Fitting a nanobody to a carrier domain-containing protein

The surface we are looking at belongs to a carrier domain-containing protein from Streptomycetaceae. It is a mostly helical patch, where valines and isoleucines lie alongside polar and charged side chains, and the binder covering it is a nanobody of 126 residues. All structures and verdicts on binding here are computed predictions, and none is measured.

Here is the target: MNGRELLAQCVSAPGVLDSLTDDQDLREAGLNSGEIVLAVMRLEERLGRALDDDEIASVTTIAGIDALLRPAGGPTADTQDAA

And here is the starting nanobody: QVQLVESGGGLVQPGGSLRLSCAASGFLFIVYDMNWVRQPPGKGLEWVSGISFDGSTTTYADSVEGRFTIIRDNDKKMVYLQMTSLKTEDTAVYYCAKDRKPGSTVFGNLGALDSEGQGTQVTVSS

The predicted pose of the binder on its target:
Amino acid sequence: MNGRELLAQCVSAPGVLDSLTDDQDLREAGLNSGEIVLAVMRLEERLGRALDDDEIASVTTIAGIDALLRPAGGPTADTQDAA
Amino acid sequence: QVQLVESGGGLVQPGGSLRLSCAASGFLFIVYDMNWVRQPPGKGLEWVSGISFDGSTTTYADSVEGRFTIIRDNDKKMVYLQMTSLKTEDTAVYYCAKDRKPGSTVFGNLGALDSEGQGTQVTVSS
Repeated sequence: MNGRELLAQCVSAPGVLDSLTDDQDLREAGLNSGEIVLAVMRLEERLGRALDDDEIASVTTIAGIDALLRPAGGPTADTQDAA
Repeated sequence: QVQLVESGGGLVQPGGSLRLSCAASGFLFIVYDMNWVRQPPGKGLEWVSGISFDGSTTTYADSVEGRFTIIRDNDKKMVYLQMTSLKTEDTAVYYCAKDRKPGSTVFGNLGALDSEGQGTQVTVSS
């Protein structure tokens, strides 16, 4: 499932998604805070975990949602965490 | 980085009024319930008031209901606490706190809140 498919389940008027670019702010495109809250809840259900505040802040664009849904399909280069 | 900056405290006589402000940044303000909590001298934190993420629901501790009003401005990322009919028991450091969970409508649970600011002192004394 991608970000557009997930958002289609969250908005009252799915046609609003047809004119969006992946980088466009969802609030400026007409999504209200309740629709964004629902998107966060659906993401948490699908991922099986709570999102942190920075991840929640990325739920303002389709690109941000897609990044959260992206499987770790590339190399494991992100294993070099700092504490 | 979550930042909550409280202001508007001061010294006031019993029966007086104050308006506290909280400037929020570093998080998606519009999806979180916001709260005021306070710490009276020598005591632990107590929850004062909460407002839902969209502003549709406000709640108050019994001790302040009818005297305090919580307000949010999602465009300015501000939370306010309008306090009237202040009592000496209201003397405390007041903190703005965000709920950890987006869209929660459960209020009064201090364990579900993040308070990040230094607070603002309210002193009610004759």

Numbering runs sequentially along each chain, with no antibody scheme. At the outset, the binder's first loop meets the target through L28, I30, V31 and Y32, its second through F53, and its third through K98 and P102.

We begin with P102V, which is predicted to be better than the starting design. The proline rests against target V40 and I56. Valine keeps those contacts and also reaches target V37, so its branched side chain probably covers this nonpolar patch more fully. We carry the mutation forward.

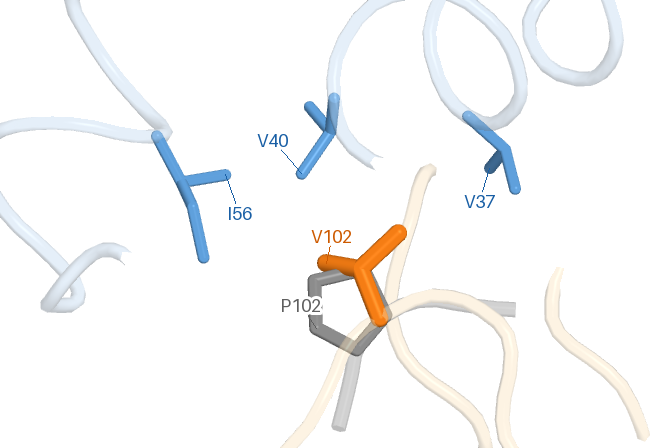
P102V beside target V37, V40 and I56, with the old side chain gray, the new one orange and target residues blue. In every panel, a dashed line is a polar contact in that particular model; the discussion ignores those that don't recur across predictions.

Consider F29I. Relative to the best design so far, predicted affinity is lowered. F29 only grazes target A83, and isoleucine makes no lasting contact. Next door, binder L28 loses target A57 and gains R27, which suggests that the phenylalanine helps position the loop. F29 stays.

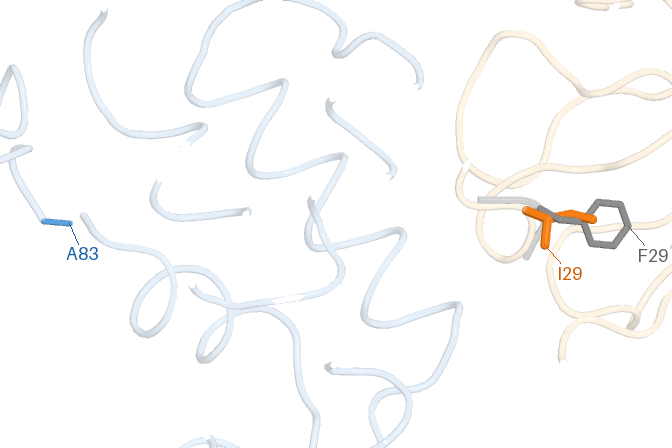
F29I, shown with target A83.

The computed effect of K98A is strongly unfavorable for binding. The lysine forms a salt bridge with target D53, and with alanine the binder can no longer be placed reliably. A methyl group has neither the reach nor the charge to replace that pairing, so we keep K98.

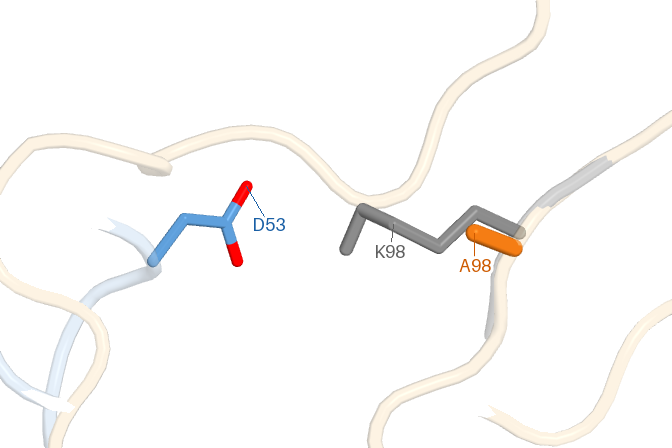
K98A laid onto the earlier design's pose, with target D53.

V31I probably makes a much worse binder, by prediction. The valine nestles against target I36 and V37, whereas the isoleucine variant has no dependable docking arrangement. Both side chains are hydrophobic, so the likely trouble is a lack of room for the extra carbon. V31 remains.

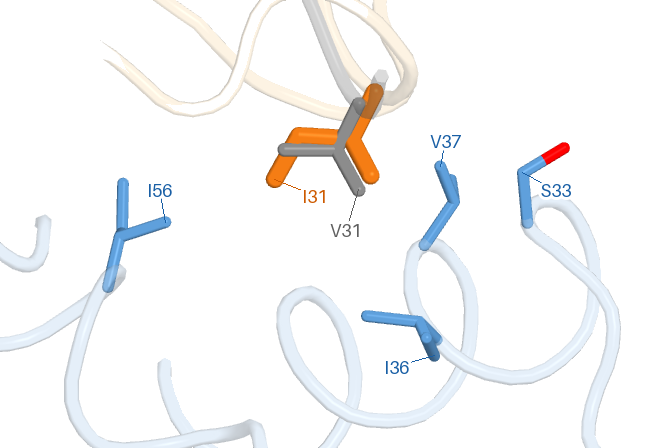
V31I among target S33, I36, V37 and I56.

When K98N is evaluated, the computed call is strongly unfavorable. In place of a complex with a salt bridge to target D53, we again get an uncertain placement. Asparagine is polar but short and neutral, so polarity alone seems unable to stand in for lysine, which we retain.

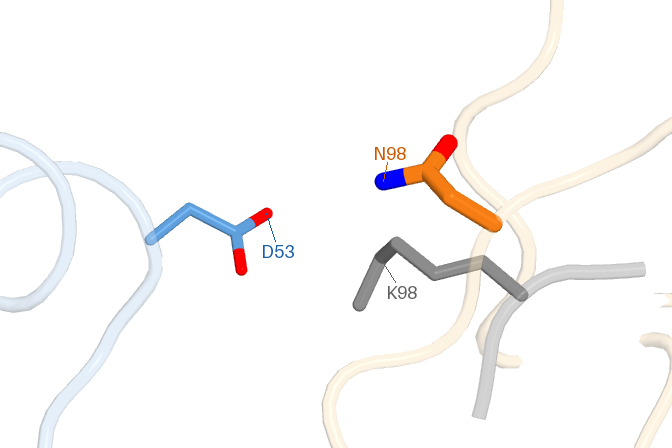
K98N, shown with target D53.

The model says G26E strengthens the interface. Neither glycine nor glutamate holds a contact with the target from this spot at the start of the first loop, so contacts do not explain the gain. Replacing a flexible glycine might steady the loop. E26 joins V102 in the best design so far.

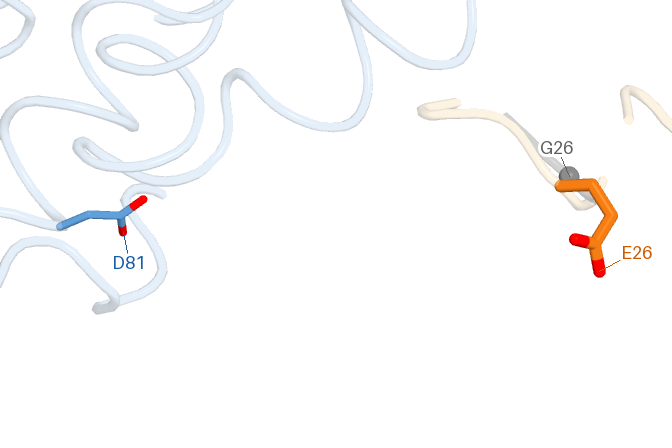
G26E, shown with target D81.

Against that design, V102P is predicted to be worse. Restoring proline preserves the contacts with target V40 and I56 but gives up V37. This mirrors the opening variant and supports the idea that reaching V37 is useful. Valine stays.

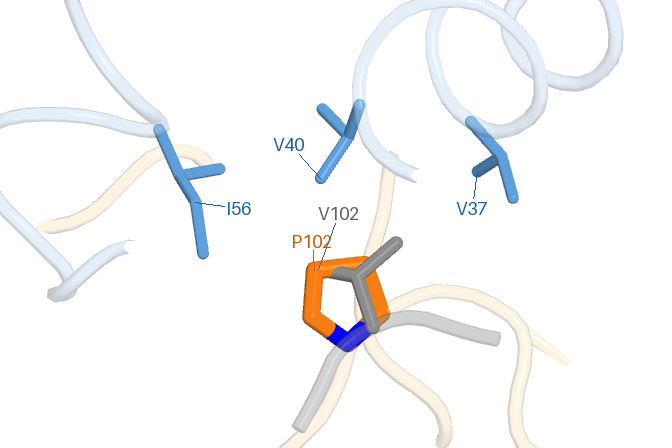
V102P beside target V37, V40 and I56.

Now consider D54Y, which lowers the expected affinity. This position follows binder F53 in the second loop, and neither aspartate nor tyrosine engages the target consistently. The contacts offer no reason why exchanging a small acid for an aromatic ring should cost anything. We keep D54.

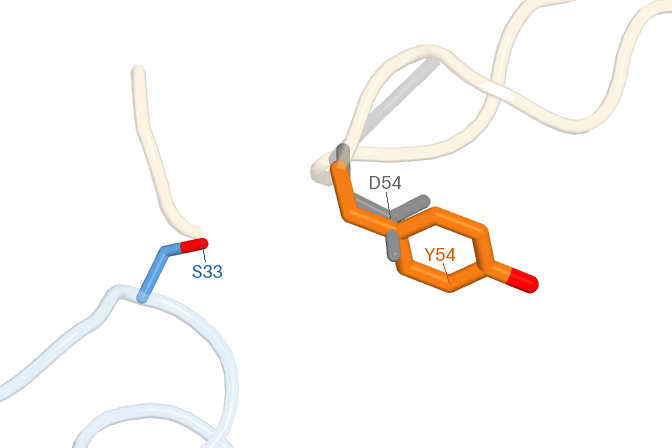
D54Y, shown with target S33.

For Y32W, the predicted effect on binding is very unfavorable. The tyrosine hydrogen-bonds to target D53 and leans on I56, while the tryptophan variant finds no convincing position. Tryptophan is bulkier and lacks the hydroxyl, and either difference could spoil a site where polar and nonpolar partners sit together. Y32 is retained.

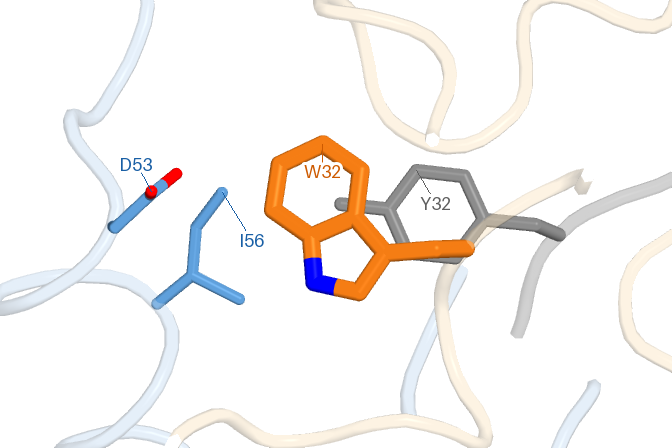
Y32W beside target D53 and I56.

D33N, in the prediction, probably gives a better binder. Neither residue at this first-loop position is in sustained contact with the target, so the cause is unclear. The mutation removes a negative charge with little change in shape, which might ease the approach to an acidic target. N33 is carried forward with E26 and V102.

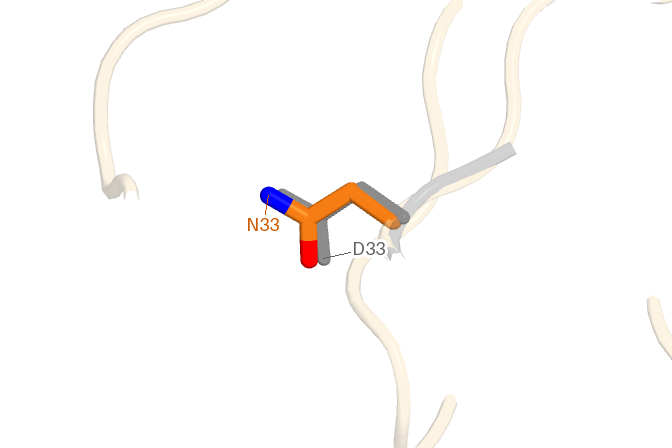
D33N, with no target residue close enough to be drawn.

On evaluating V102Y, the model's call is strongly unfavorable. Valine lies against target V37, V40 and I56. Tyrosine keeps V40 but trades the others for M41 and E44, with a hydrogen bond to E44, while binder V31 loses target I36. The new hydrogen bond apparently cannot pay for the disturbed hydrophobic fit, and V102 stays.

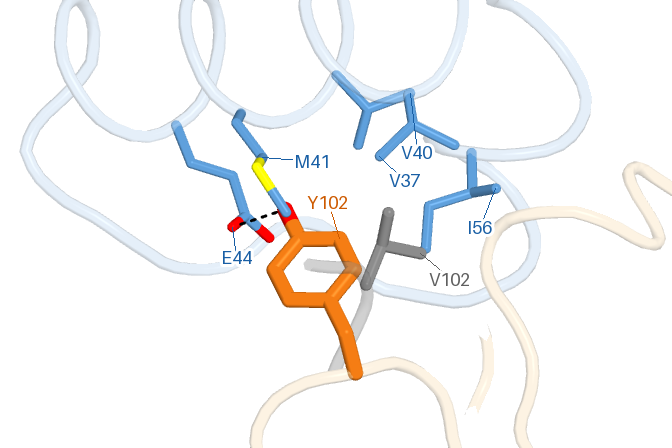
V102Y among target V37, V40, M41, E44 and I56.

According to the model, F53Y weakens the interface. Both rings lie over target S33, G34 and V37, so the contacts alone do not account for it. Perhaps the added hydroxyl gives up water without finding a partner. We keep the phenylalanine.

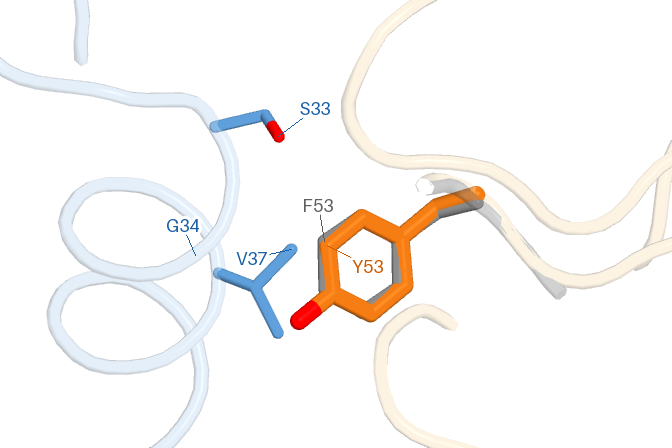
F53Y beside target S33, G34 and V37.

Compared with the best design so far, F53T is predicted to be far worse. Threonine loses target G34 and merely brushes S33 and V37. Glycine leaves a shallow spot on a helix that a broad ring can cover, and threonine is presumably too small for the job. The variant is dropped.

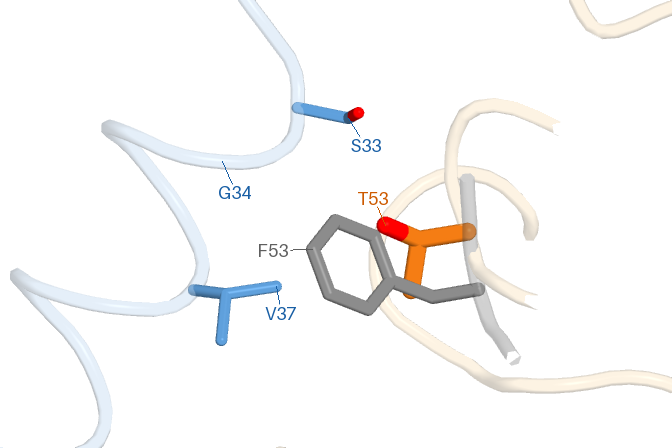
F53T, shown with target S33, G34 and V37.

Take L28V, for which the modelled affinity falls sharply. From the first loop, leucine spans target I56, A57 and T60, but valine touches only A57. The shorter side chain seems unable to reach across this end of the site, so L28 stays.

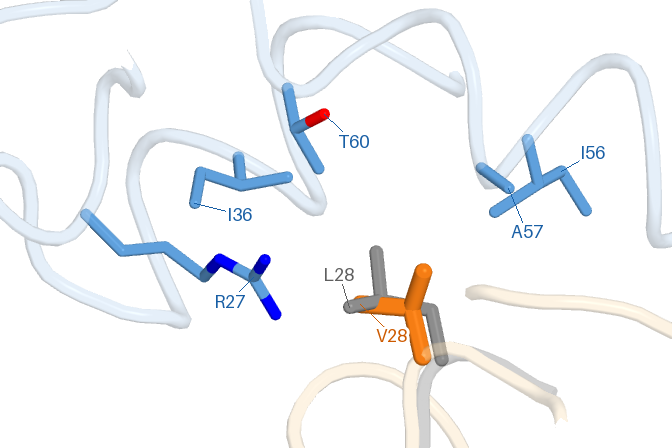
L28V among target R27, I36, I56, A57 and T60.

The expected effect of F53M is strongly unfavorable for binding. Methionine still meets target S33 and V37 but loses G34. It is hydrophobic, yet a flexible chain appears to be a poor substitute for a flat aromatic face. F53 remains.

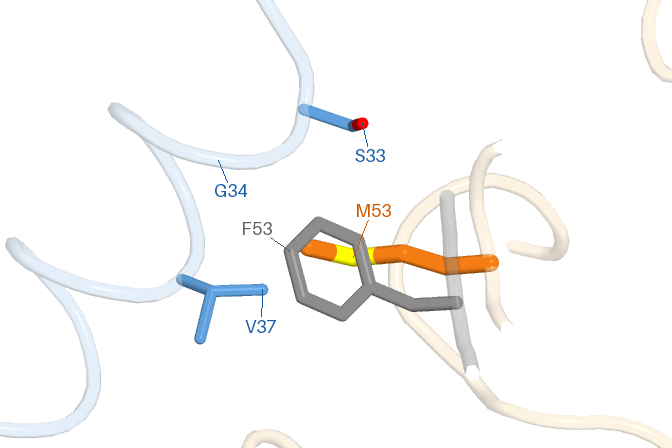
F53M beside target S33, G34 and V37.

N109D is probably a neutral change, as computed. This third-loop residue has no persistent target contact as either amide or acid, which fits with the added charge making little difference here. The best design so far keeps N109.

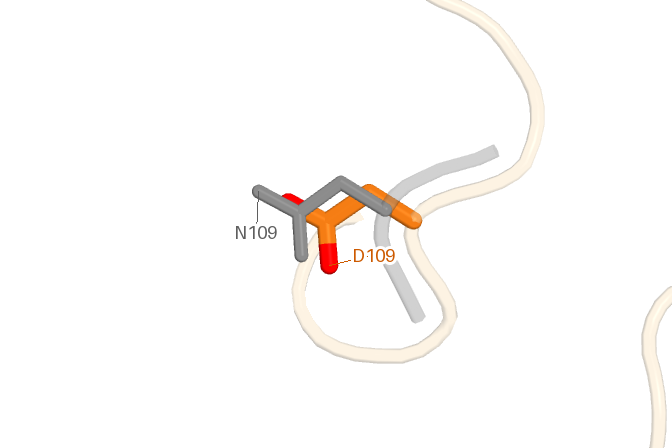
N109D, with no target residue near enough to appear.

L28I is assessed for binding, and the prediction is strongly unfavorable. Isoleucine holds on to target A57 and T60 but loses I56, as valine did. Since it is the same size as leucine, shape is the likely issue: both replacements branch close to the backbone, whereas leucine branches farther out. We keep L28.

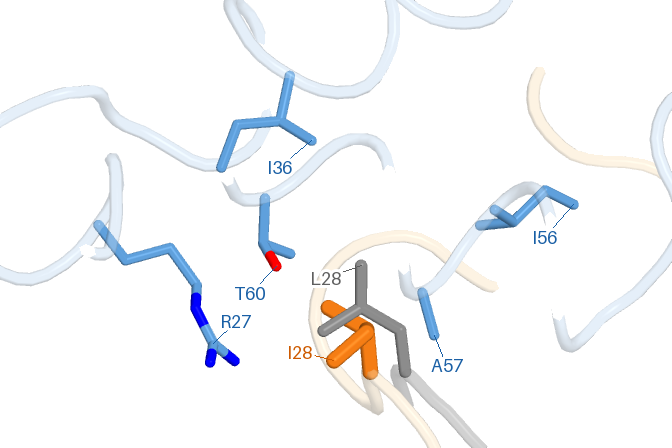
L28I among target R27, I36, I56, A57 and T60.

With E26 and N33 both in place, the model says V102P greatly weakens the interface. Proline again touches target V40 and I56 and misses V37. The penalty is larger than before, a difference these contacts do not explain. V102 is retained.

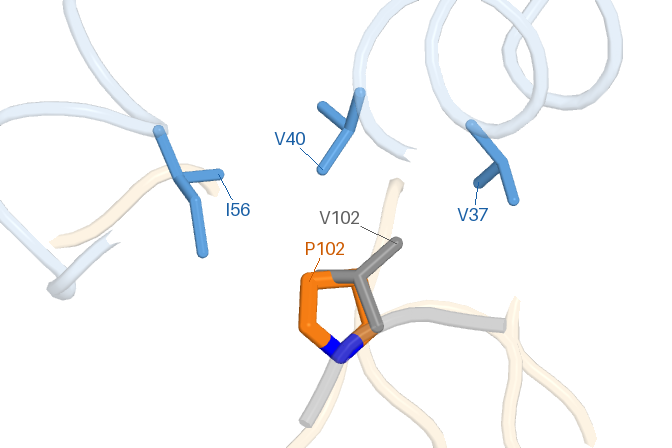
V102P, shown with target V37, V40 and I56.

The best design overall carries G26E, D33N and P102V. It is predicted to bind far better than the start, and its interface is modelled with confidence.

Here is its sequence: QVQLVESGGGLVQPGGSLRLSCAASEFLFIVYNMNWVRQPPGKGLEWVSGISFDGSTTTYADSVEGRFTIIRDNDKKMVYLQMTSLKTEDTAVYYCAKDRKVGSTVFGNLGALDSEGQGTQVTVSS

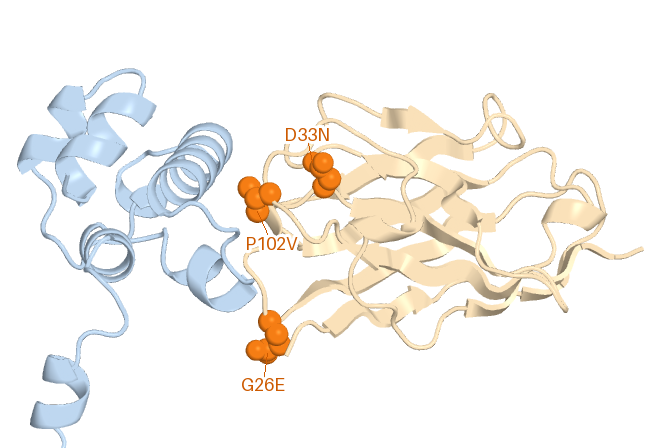
The whole final complex, with the target pale blue, the binder pale orange and the side chains changed by G26E, D33N and P102V as orange spheres.

So what does this target want from a binder? The predictions favor closely fitted hydrophobic side chains: leucine at binder position 28 across target I56, A57 and T60, valine at 31 against I36 and V37, phenylalanine at 53 over S33, G34 and V37, and valine at 102 against V37, V40 and I56. They also favor meeting target D53 with a salt bridge from binder K98 and a hydrogen bond from binder Y32. Binder I30 rests on target R27 and S33, and binder D114 sits near the like charge of target D53, but neither is varied, so their preferences remain open.

Away from the main contacts, the predictions favor E26, F29, N33 and D54 in the binder, for less certain reasons. At the interface, they argue against removing the charge at 98, enlarging 31 or 32, branching near the backbone at 28, putting tyrosine, threonine or methionine at 53, and putting proline or tyrosine at 102. On this surface, even a conservative mutation can carry a large predicted cost.